# Side-chain swaps in a nanobody against an ArsR-family regulator

The target is an ArsR-family transcriptional regulator from Gleimia.

Target sequence: MSDYSIDEFTAVVDLFKALASRKRLEILRILFDSPKCVHEICELVEISQPLASQHLRVLRQAKIIALESRGRENIYSIADEHVRHLVIDAIEHMSE

Starting nanobody, numbered sequentially along its chain: EVQLVESGGGLVQAGGSLRLSCVASGIDIDLDLMAWYRQPPGNERDWVATIFNTLIDYADSVKGRFTVSRDNAKNTLYLQMNSLEPEDTATYYCWDMDNEIWGQGTLVTVSS

The two are predicted to dock like this:
């Protein structure tokens, strides 16, 4: 405990909470290919825009994805390469 | 079996307060993206509030009057409704947005 702060475990728990959702994992999986706007995410994941926006907010708060505004569009992309590898490894492991 | 059960609805005078509960069974909701919705008579369901971890949002029409909270030990989501108005009359639903499960609803009637 002296080498780890309570904030360190809190951050790790918050990361796993953000990942503990089928829809958020589906969103991440499509973002691995390329950045996407909310409409593309809704179409590919088959969810409404209000629902997608809430999931995206969770992922942004966890700093897993980043938002860049381009005119009227919000473009989401993977912002954390470590989390990308973690999620891909987990998916591949459970598929073995 | 997973289910969400709302309670705490009833008849209240304008200006009054109610606290709604949403008790989950068969699943632990403390990790889930949860929401409150309401369906006024003859209308569609309207979003009221969303909670995930420390992230809480409210519809503009209820900000400052309604408060979402939860008790992880009781696996329960709450909606504290203050300064109620007749337009708050609706059936209130909780929704687990991660598991995509709705509760059955609890009726709130606000009389003038």
């Amino acid at each position: 405990m002296s080498d780890y702060s309570i904030d360190e475990f809190t951050a790790v728990v918050d990361l796993f909470k953000a990942l503990a959702s089928r829809k958020r994992l589906e969103i991440l999986r499509i973002l691995f290919d390329s950045p996407k706007c909310v409409h593309e995410i809704c179409e590919l994941v088959e969810i409404s825009q209000p629902l997608a926006s809430q999931h995206l907010r969770v992922l942004r708060q966890a700093k897993i994805i980043a938002l860049e505004s381009r005119g009227r569009e919000n473009i989401y992309s993977i912002a954390d390469e470590h989390v990308r590898h973690l999620v891909i490894d987990a998916i591949e492991h459970m598929s073995e | 079996e997973v289910q969400l059960v709302e309670s705490g609805g009833g008849l209240v005078q304008a200006g009054g307060s109610l606290r709604l509960s949403c008790v989950a069974s068969g699943i632990d909701i403390d990790l889930d993206l949860m929401a409150w919705y309401r369906q006024p008579p003859g209308n569609e369901r309207d979003w009221v509030a969303t909670i995930f971890n420390t992230l809480i949002d409210y519809a503009d029409s209820v900000k400052g009057r309604f408060t979402v909270s939860r008790d992880n030990a009781k696996n329960t989501l709450y909606l504290q409704m203050n300064s109620l108005e007749p337009e708050d009359t609706a059936t209130y639903y909780c929704w687990d947005m991660d598991n995509e499960i709705w509760g059955q609803g609890t009726l709130v009637t606000v009389s003038s």

Every structure and change in binding described here is a computed prediction, not a measurement.

## F52->Y + N53->Y + L55->G + M97->L

In the starting nanobody, the first baseline, CDR2 residue F52 lies against target K17, A18, R24 and V58. Binder N53 hydrogen-bonds to target D14, L55 touches target R57 and Q61, and M97 in CDR3 meets target L51 and Q54. Together the swaps reduce predicted binding. No reliable pose emerges, leaving the cause unresolved.

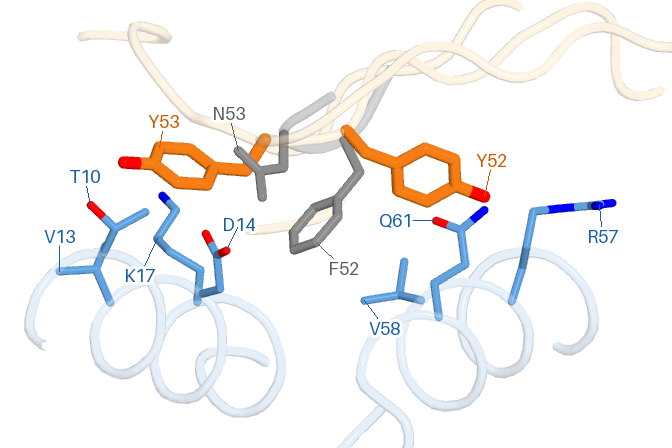
F52->Y + N53->Y near target D14, K17 and V58, with old side chains gray, new ones orange and target residues blue. Only one of the repeated predictions is pictured each time, with dashes for its possible hydrogen bonds; the text counts only contacts that most of the models share.

## D57->R + D98->S

Binder D57 forms a salt bridge with target R57, while binder D98 pairs with target R24 and hydrogen-bonds to S21. This design ranks lower. Its placement is uncertain, but removing acids and adding a positive charge probably suits this basic surface poorly.

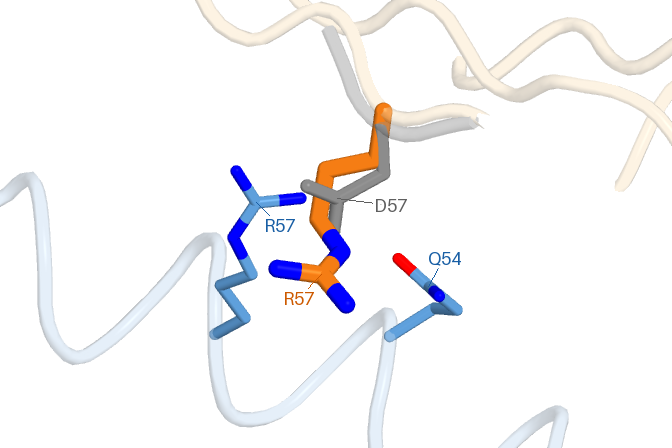
D57->R, overlaid on the baseline pose, beside target Q54 and R57.

## L33->W

L33 in the binder's CDR1 rests on target Q54 and H55. Tryptophan here is predicted to be deleterious. The model settles on no clear arrangement; the indole may be too bulky to sit against this helix.

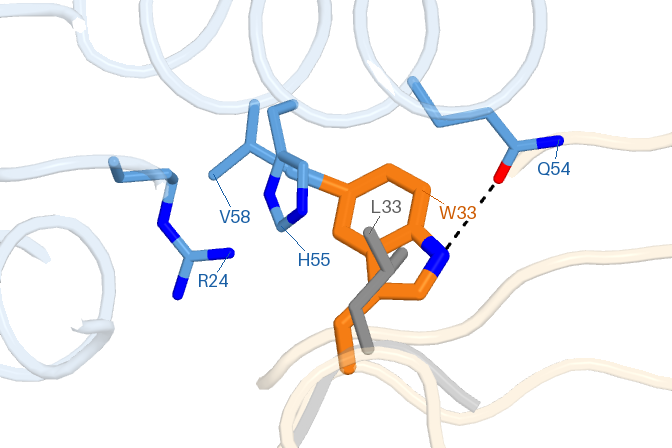
L33->W among target R24, Q54, H55 and V58.

## F52->R + T54->V

Binder F52 covers the patch around target A18 and V58, whereas T54 has no steady partner. Predicted binding is reduced. No dependable pose results, though arginine could plausibly be repelled by target K17 and R24.

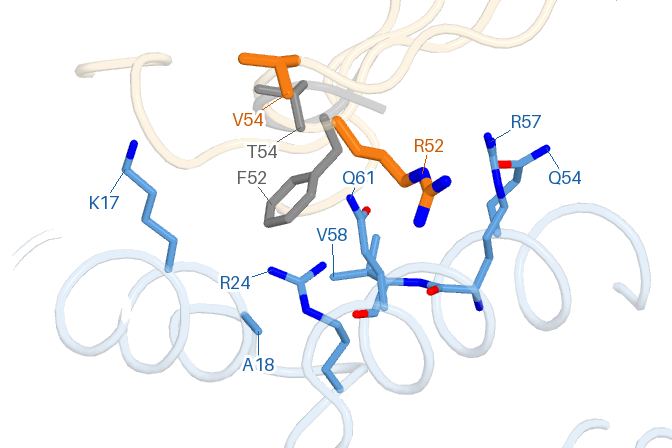
F52->R + T54->V, overlaid on the baseline pose, near target K17, R24 and V58.

## F52->L

This swap replaces the binder's ring against target K17, A18, R24 and V58 with a smaller, branched hydrocarbon. The design ranks higher and becomes the baseline.

L52 keeps those contacts except R24. Elsewhere, binder D30 gains a salt bridge to target K17, W47 meets target R57, and T50 hydrogen-bonds to target Q54. Less bulk may let neighboring residues settle while the nonpolar patch stays covered.

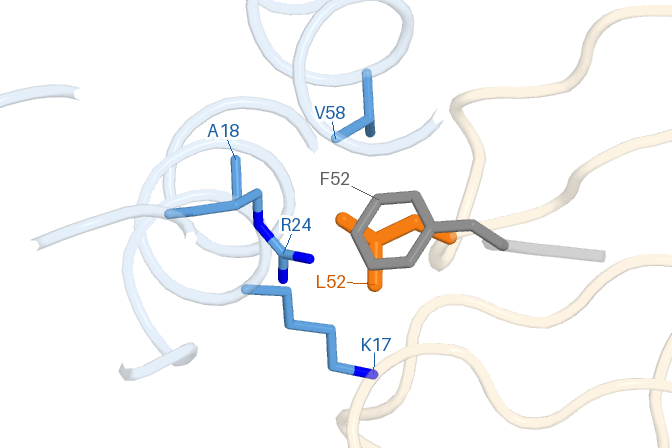
F52->L beside target K17, A18, R24 and V58.

## N53->D + L55->Q + M97->L + D98->E

Binder N53 now touches target D14 and K17, and L55 touches target D14, V58, Q61 and A62. In CDR3, M97 meets target L51 and Q54, and D98 engages target S21 and R24. Predicted binding is improved, and all four swaps carry forward.

D53 forms a salt bridge with target K17, despite the like charge of nearby D14, and Q55 only grazes target Q61. L97 and E98 keep their predecessors' partners, adding a backbone hydrogen bond to target H55 and packing against target S21, respectively. Binder E100 pairs with target K23 and D57 hydrogen-bonds to target Q61, while binder D30, L31 and L52 loosen their hold on K17. The gains presumably outweigh the losses, but this comparison cannot apportion credit.

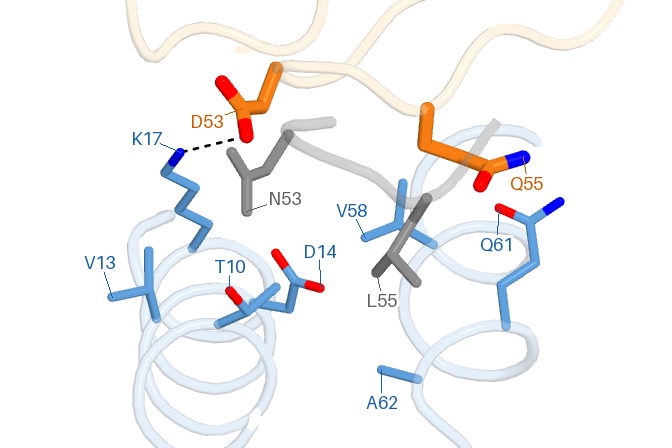
N53->D + L55->Q near target D14, K17, V58 and Q61.

## L31->G + T50->W

Binder L31 only brushes target K17, while T50 lies against target Q54 and hydrogen-bonds to it. The design ranks far lower. G31 has no steady contact, W50 lies on target R57, V58 and Q61, and binder D57 loses its bond to Q61. Trading a small hydrogen-bonding group for a large ring is a likely cost, and glycine may also loosen CDR1.

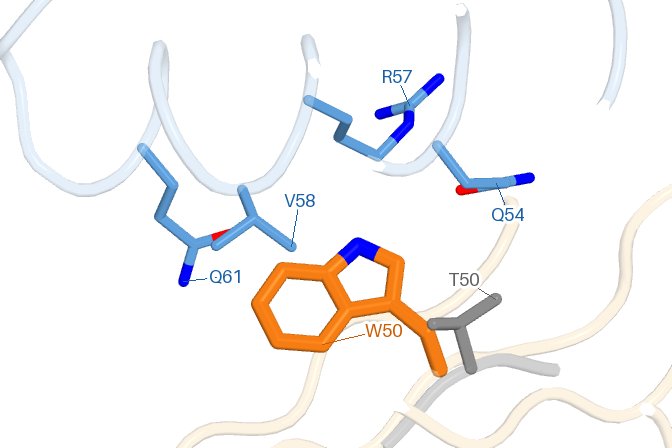
T50->W beside target Q54, R57, V58 and Q61.

## D57->N + E98->D

Binder D57 and E98 form salt bridges with target R57 and R24, respectively. The pair of swaps is predicted to be deleterious. N57 still touches target R57 and Q61 but gives up the charge pair; D98 keeps its polar bonds but loses packing against target S21. Either loss could contribute.

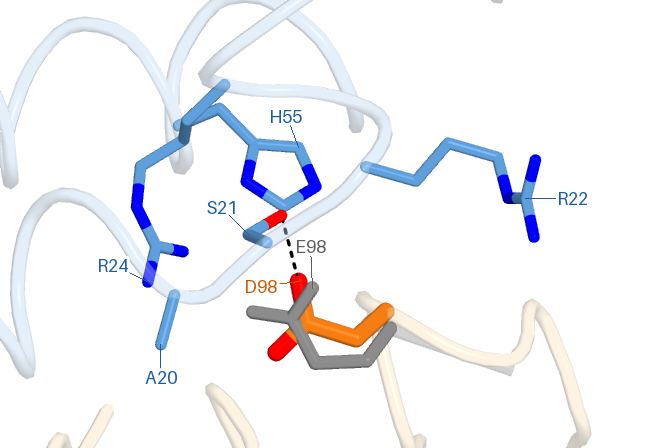
E98->D near target S21, R22 and R24.

## D53->E + W95->Q + L97->I + E98->D

Binder D53 and E98 pair with target K17 and R24, W95 covers target P50 and L51, and L97 contacts target L51, Q54 and H55. Predicted binding is greatly reduced. With no trustworthy pose, loss of the tryptophan's broad nonpolar face is only one possible cause.

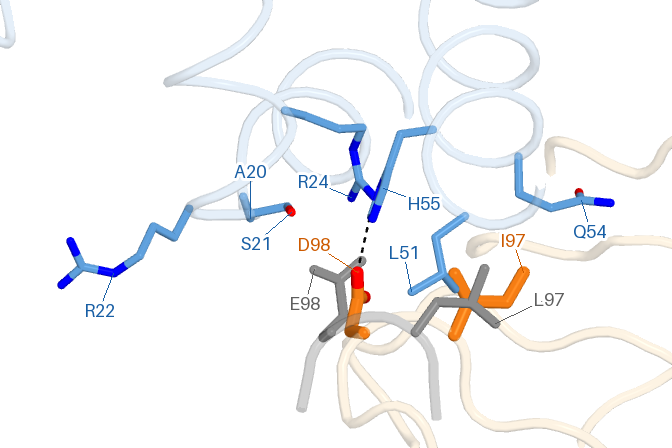
E98->D + L97->I near target S21, R24, L51 and H55.

## E98->D

Here the only change shortens the binder acid facing target S21 and R24 by one methylene. It ranks lower. The hydrogen bond and salt bridge survive, but packing against S21 does not. Since charge is conserved, glutamate's reach appears to matter, and this swap could by itself explain the result of D57->N + E98->D.

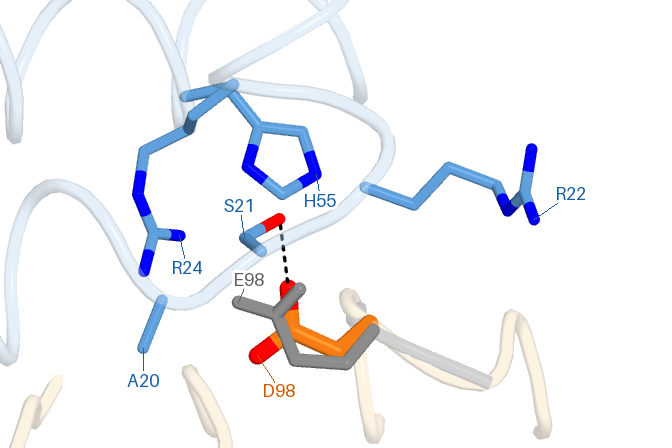
E98->D alone, beside target S21, R22 and R24.

## L31->Q + L33->Q

Binder L31 sits at the fringe of target K17, whereas L33 nestles against target Q54, H55 and V58. Making both polar is predicted to be strongly deleterious. The complex cannot be placed with confidence, but L33's closer involvement makes its loss the likelier cause.

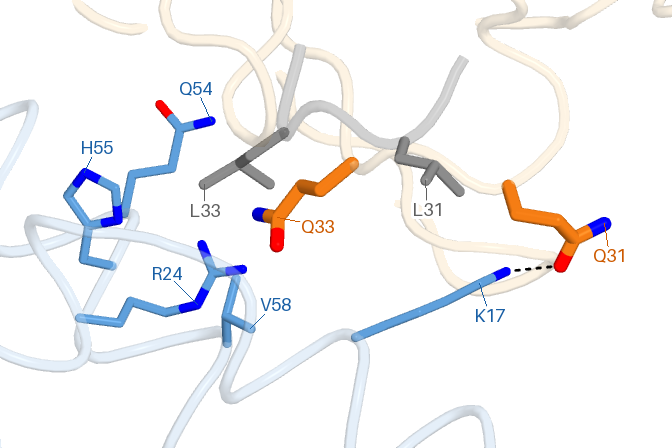
L31->Q + L33->Q near target K17, Q54, H55 and V58.

## Q55->Y + E98->D

Binder Q55 makes glancing contact with target Q61, and E98 engages target S21 and R24. The design ranks below the baseline. Y55 gains packing against target V58 and Q61, but binder D57 loses its bond to Q61, and D98 again lacks the packing against S21. Whatever tyrosine offers, it apparently does not offset the shorter acid.

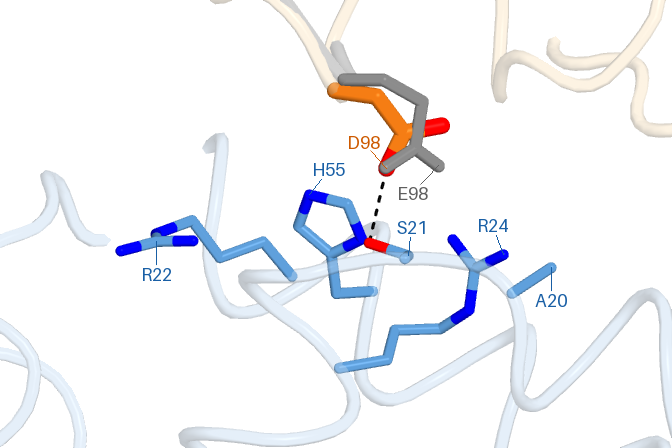
E98->D with target S21, R24 and H55.

## W95->V + E98->T

In the binder's CDR3, W95 lies over target P50 and L51, and E98 reaches target S21 and R24. These swaps sharply reduce predicted binding. No convincing pose remains; valine probably covers too little surface, and threonine lacks glutamate's charge and length.

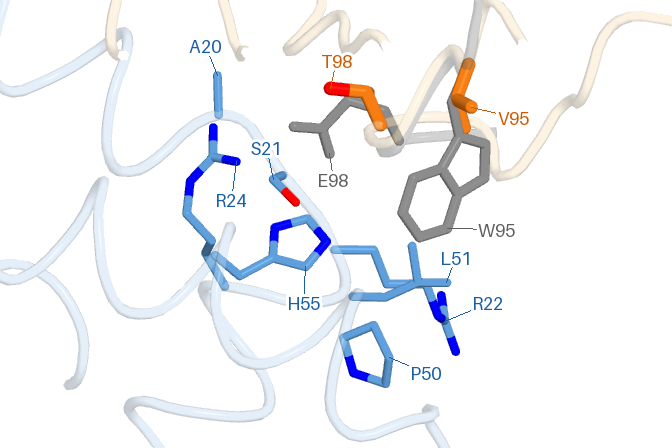
W95->V + E98->T near target S21, R24, P50 and L51.

## D57->N + E100->D

Binder D57 pairs with target R57 and hydrogen-bonds to Q61, while binder E100 pairs with target K23 and touches L51. The combination is predicted to be beneficial and becomes the baseline.

N57 and D100 lose those salt bridges but keep their other contacts. Binder E98 exchanges its salt bridge to target R24 for a hydrogen bond to the backbone of target R22. The contacts do not readily explain the gain, and neither swap is isolated.

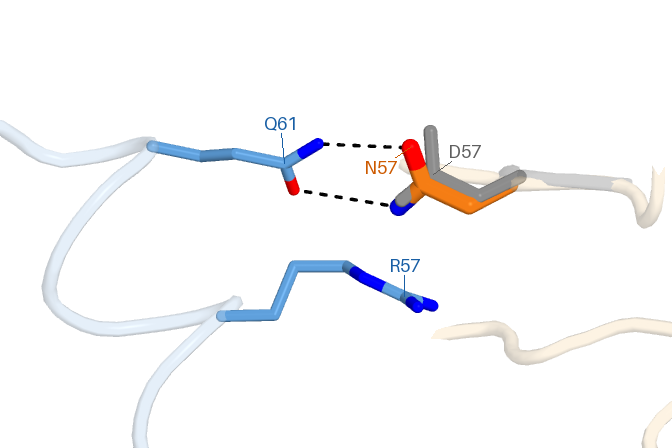
D57->N beside target R57 and Q61.

## L52->F + Q55->L + N57->D + D100->E

Each swap restores a starting residue. Binder L52 touches target V58, Q55 has no steady partner, N57 meets target R57 and Q61, and D100 rests on target L51. The design ranks far lower.

F52 reaches target K17 and A18, and salt bridges to target R57 and R24 return. However, binder L33 leaves target Q54 and H55, and L97 loses its backbone bond to H55. Close fit along this helix may matter more than extra charge pairs.

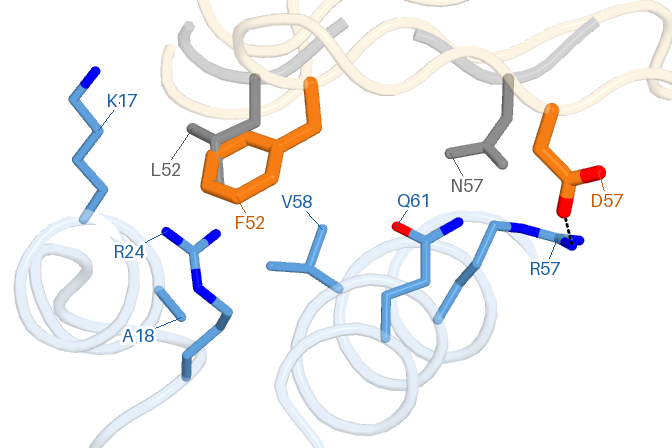
L52->F + N57->D near target K17, A18, R57 and V58.

## L52->V + D53->F + N57->M + L97->I

Binder L52 meets target V58, D53 pairs with target K17, and N57 and L97 hydrogen-bond to target Q61 and H55, respectively. Predicted binding is much reduced.

V52 and F53 both find target V58, and binder D32 takes over the K17 salt bridge. Yet both hydrogen bonds vanish, I97 misses target L51, and binder L33 again leaves target Q54 and H55. The added nonpolar surface seems a poor trade for that fit.

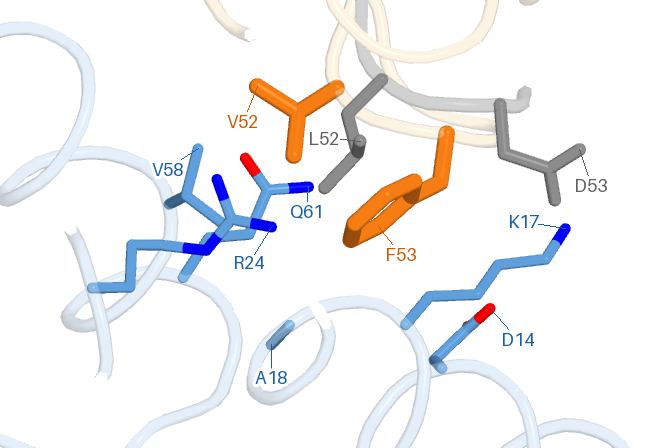
L52->V + D53->F near target K17, A18, V58 and Q61.

## L33->F

Binder L33, against target Q54, H55 and V58, becomes aromatic. This single swap ranks far lower and yields no reliable pose. Taken with the tryptophan and glutamine designs, it suggests that the site needs leucine's shape as well as its nonpolar character.

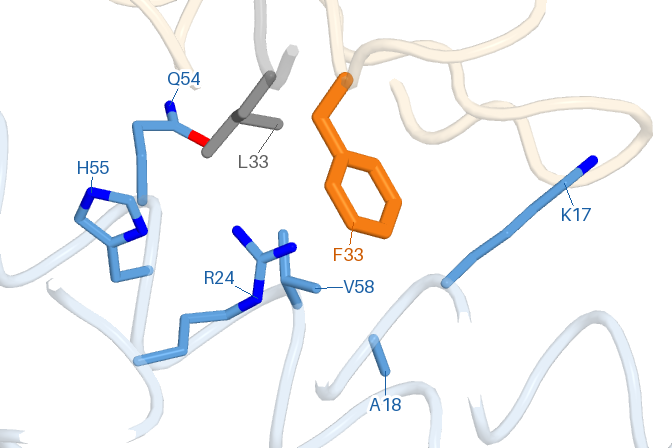
L33->F among target R24, Q54, H55 and V58.

## D53->W

Binder D53 forms a salt bridge with target K17, close to the target's acidic D14. Tryptophan reduces predicted binding. W53 still touches K17, but binder T50 and N57 lose packing against target Q54 and R57. The charge pair appears worth more than relief from the repulsion by D14.

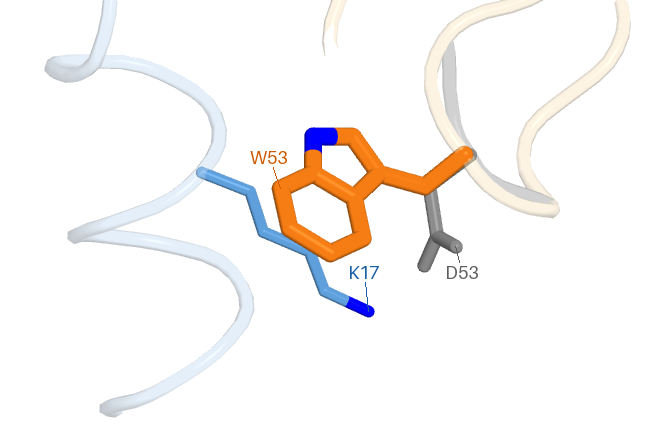
D53->W beside target K17.

## What the predictions favor

The best design carries F52->L + N53->D + L55->Q + D57->N + M97->L + D98->E + E100->D. It ranks far above the start, and its interface is modelled with moderate confidence.

Final sequence: EVQLVESGGGLVQAGGSLRLSCVASGIDIDLDLMAWYRQPPGNERDWVATILDTQINYADSVKGRFTVSRDNAKNTLYLQMNSLEPEDTATYYCWDLENDIWGQGTLVTVSS

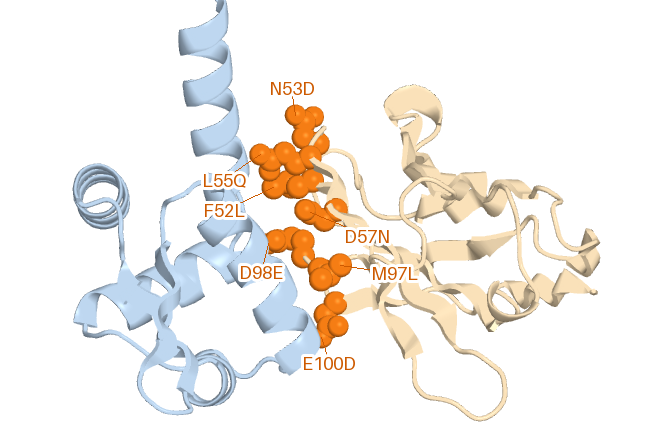
The final complex, with the target pale blue, the binder pale orange and side chains that differ from the start as orange spheres.

The predictions favor close packing along the target helix from P50 to Q61. Binder L33, L52, W95 and L97 supply the nonpolar surface. Single swaps support leucine over aromatic rings at 33 and 52, whereas evidence for 95 and 97 comes only from combinations. Polar groups complete the fit: binder T50 and framework Y37 hydrogen-bond to target Q54, and binder N57 to target Q61, while framework W47 rests on target R57.

Beside that helix, the models prefer an acid at binder position 53 for target K17, and glutamate over aspartate at 98 for target S21 and R22. They disfavor aromatic bulk at 33, 52 and 53 and, less certainly, bulk at 50, polarity at 33, smaller residues at 95 and arginine facing the basic surface. Extra salt bridges are not expected to make up for disturbed packing on the helix.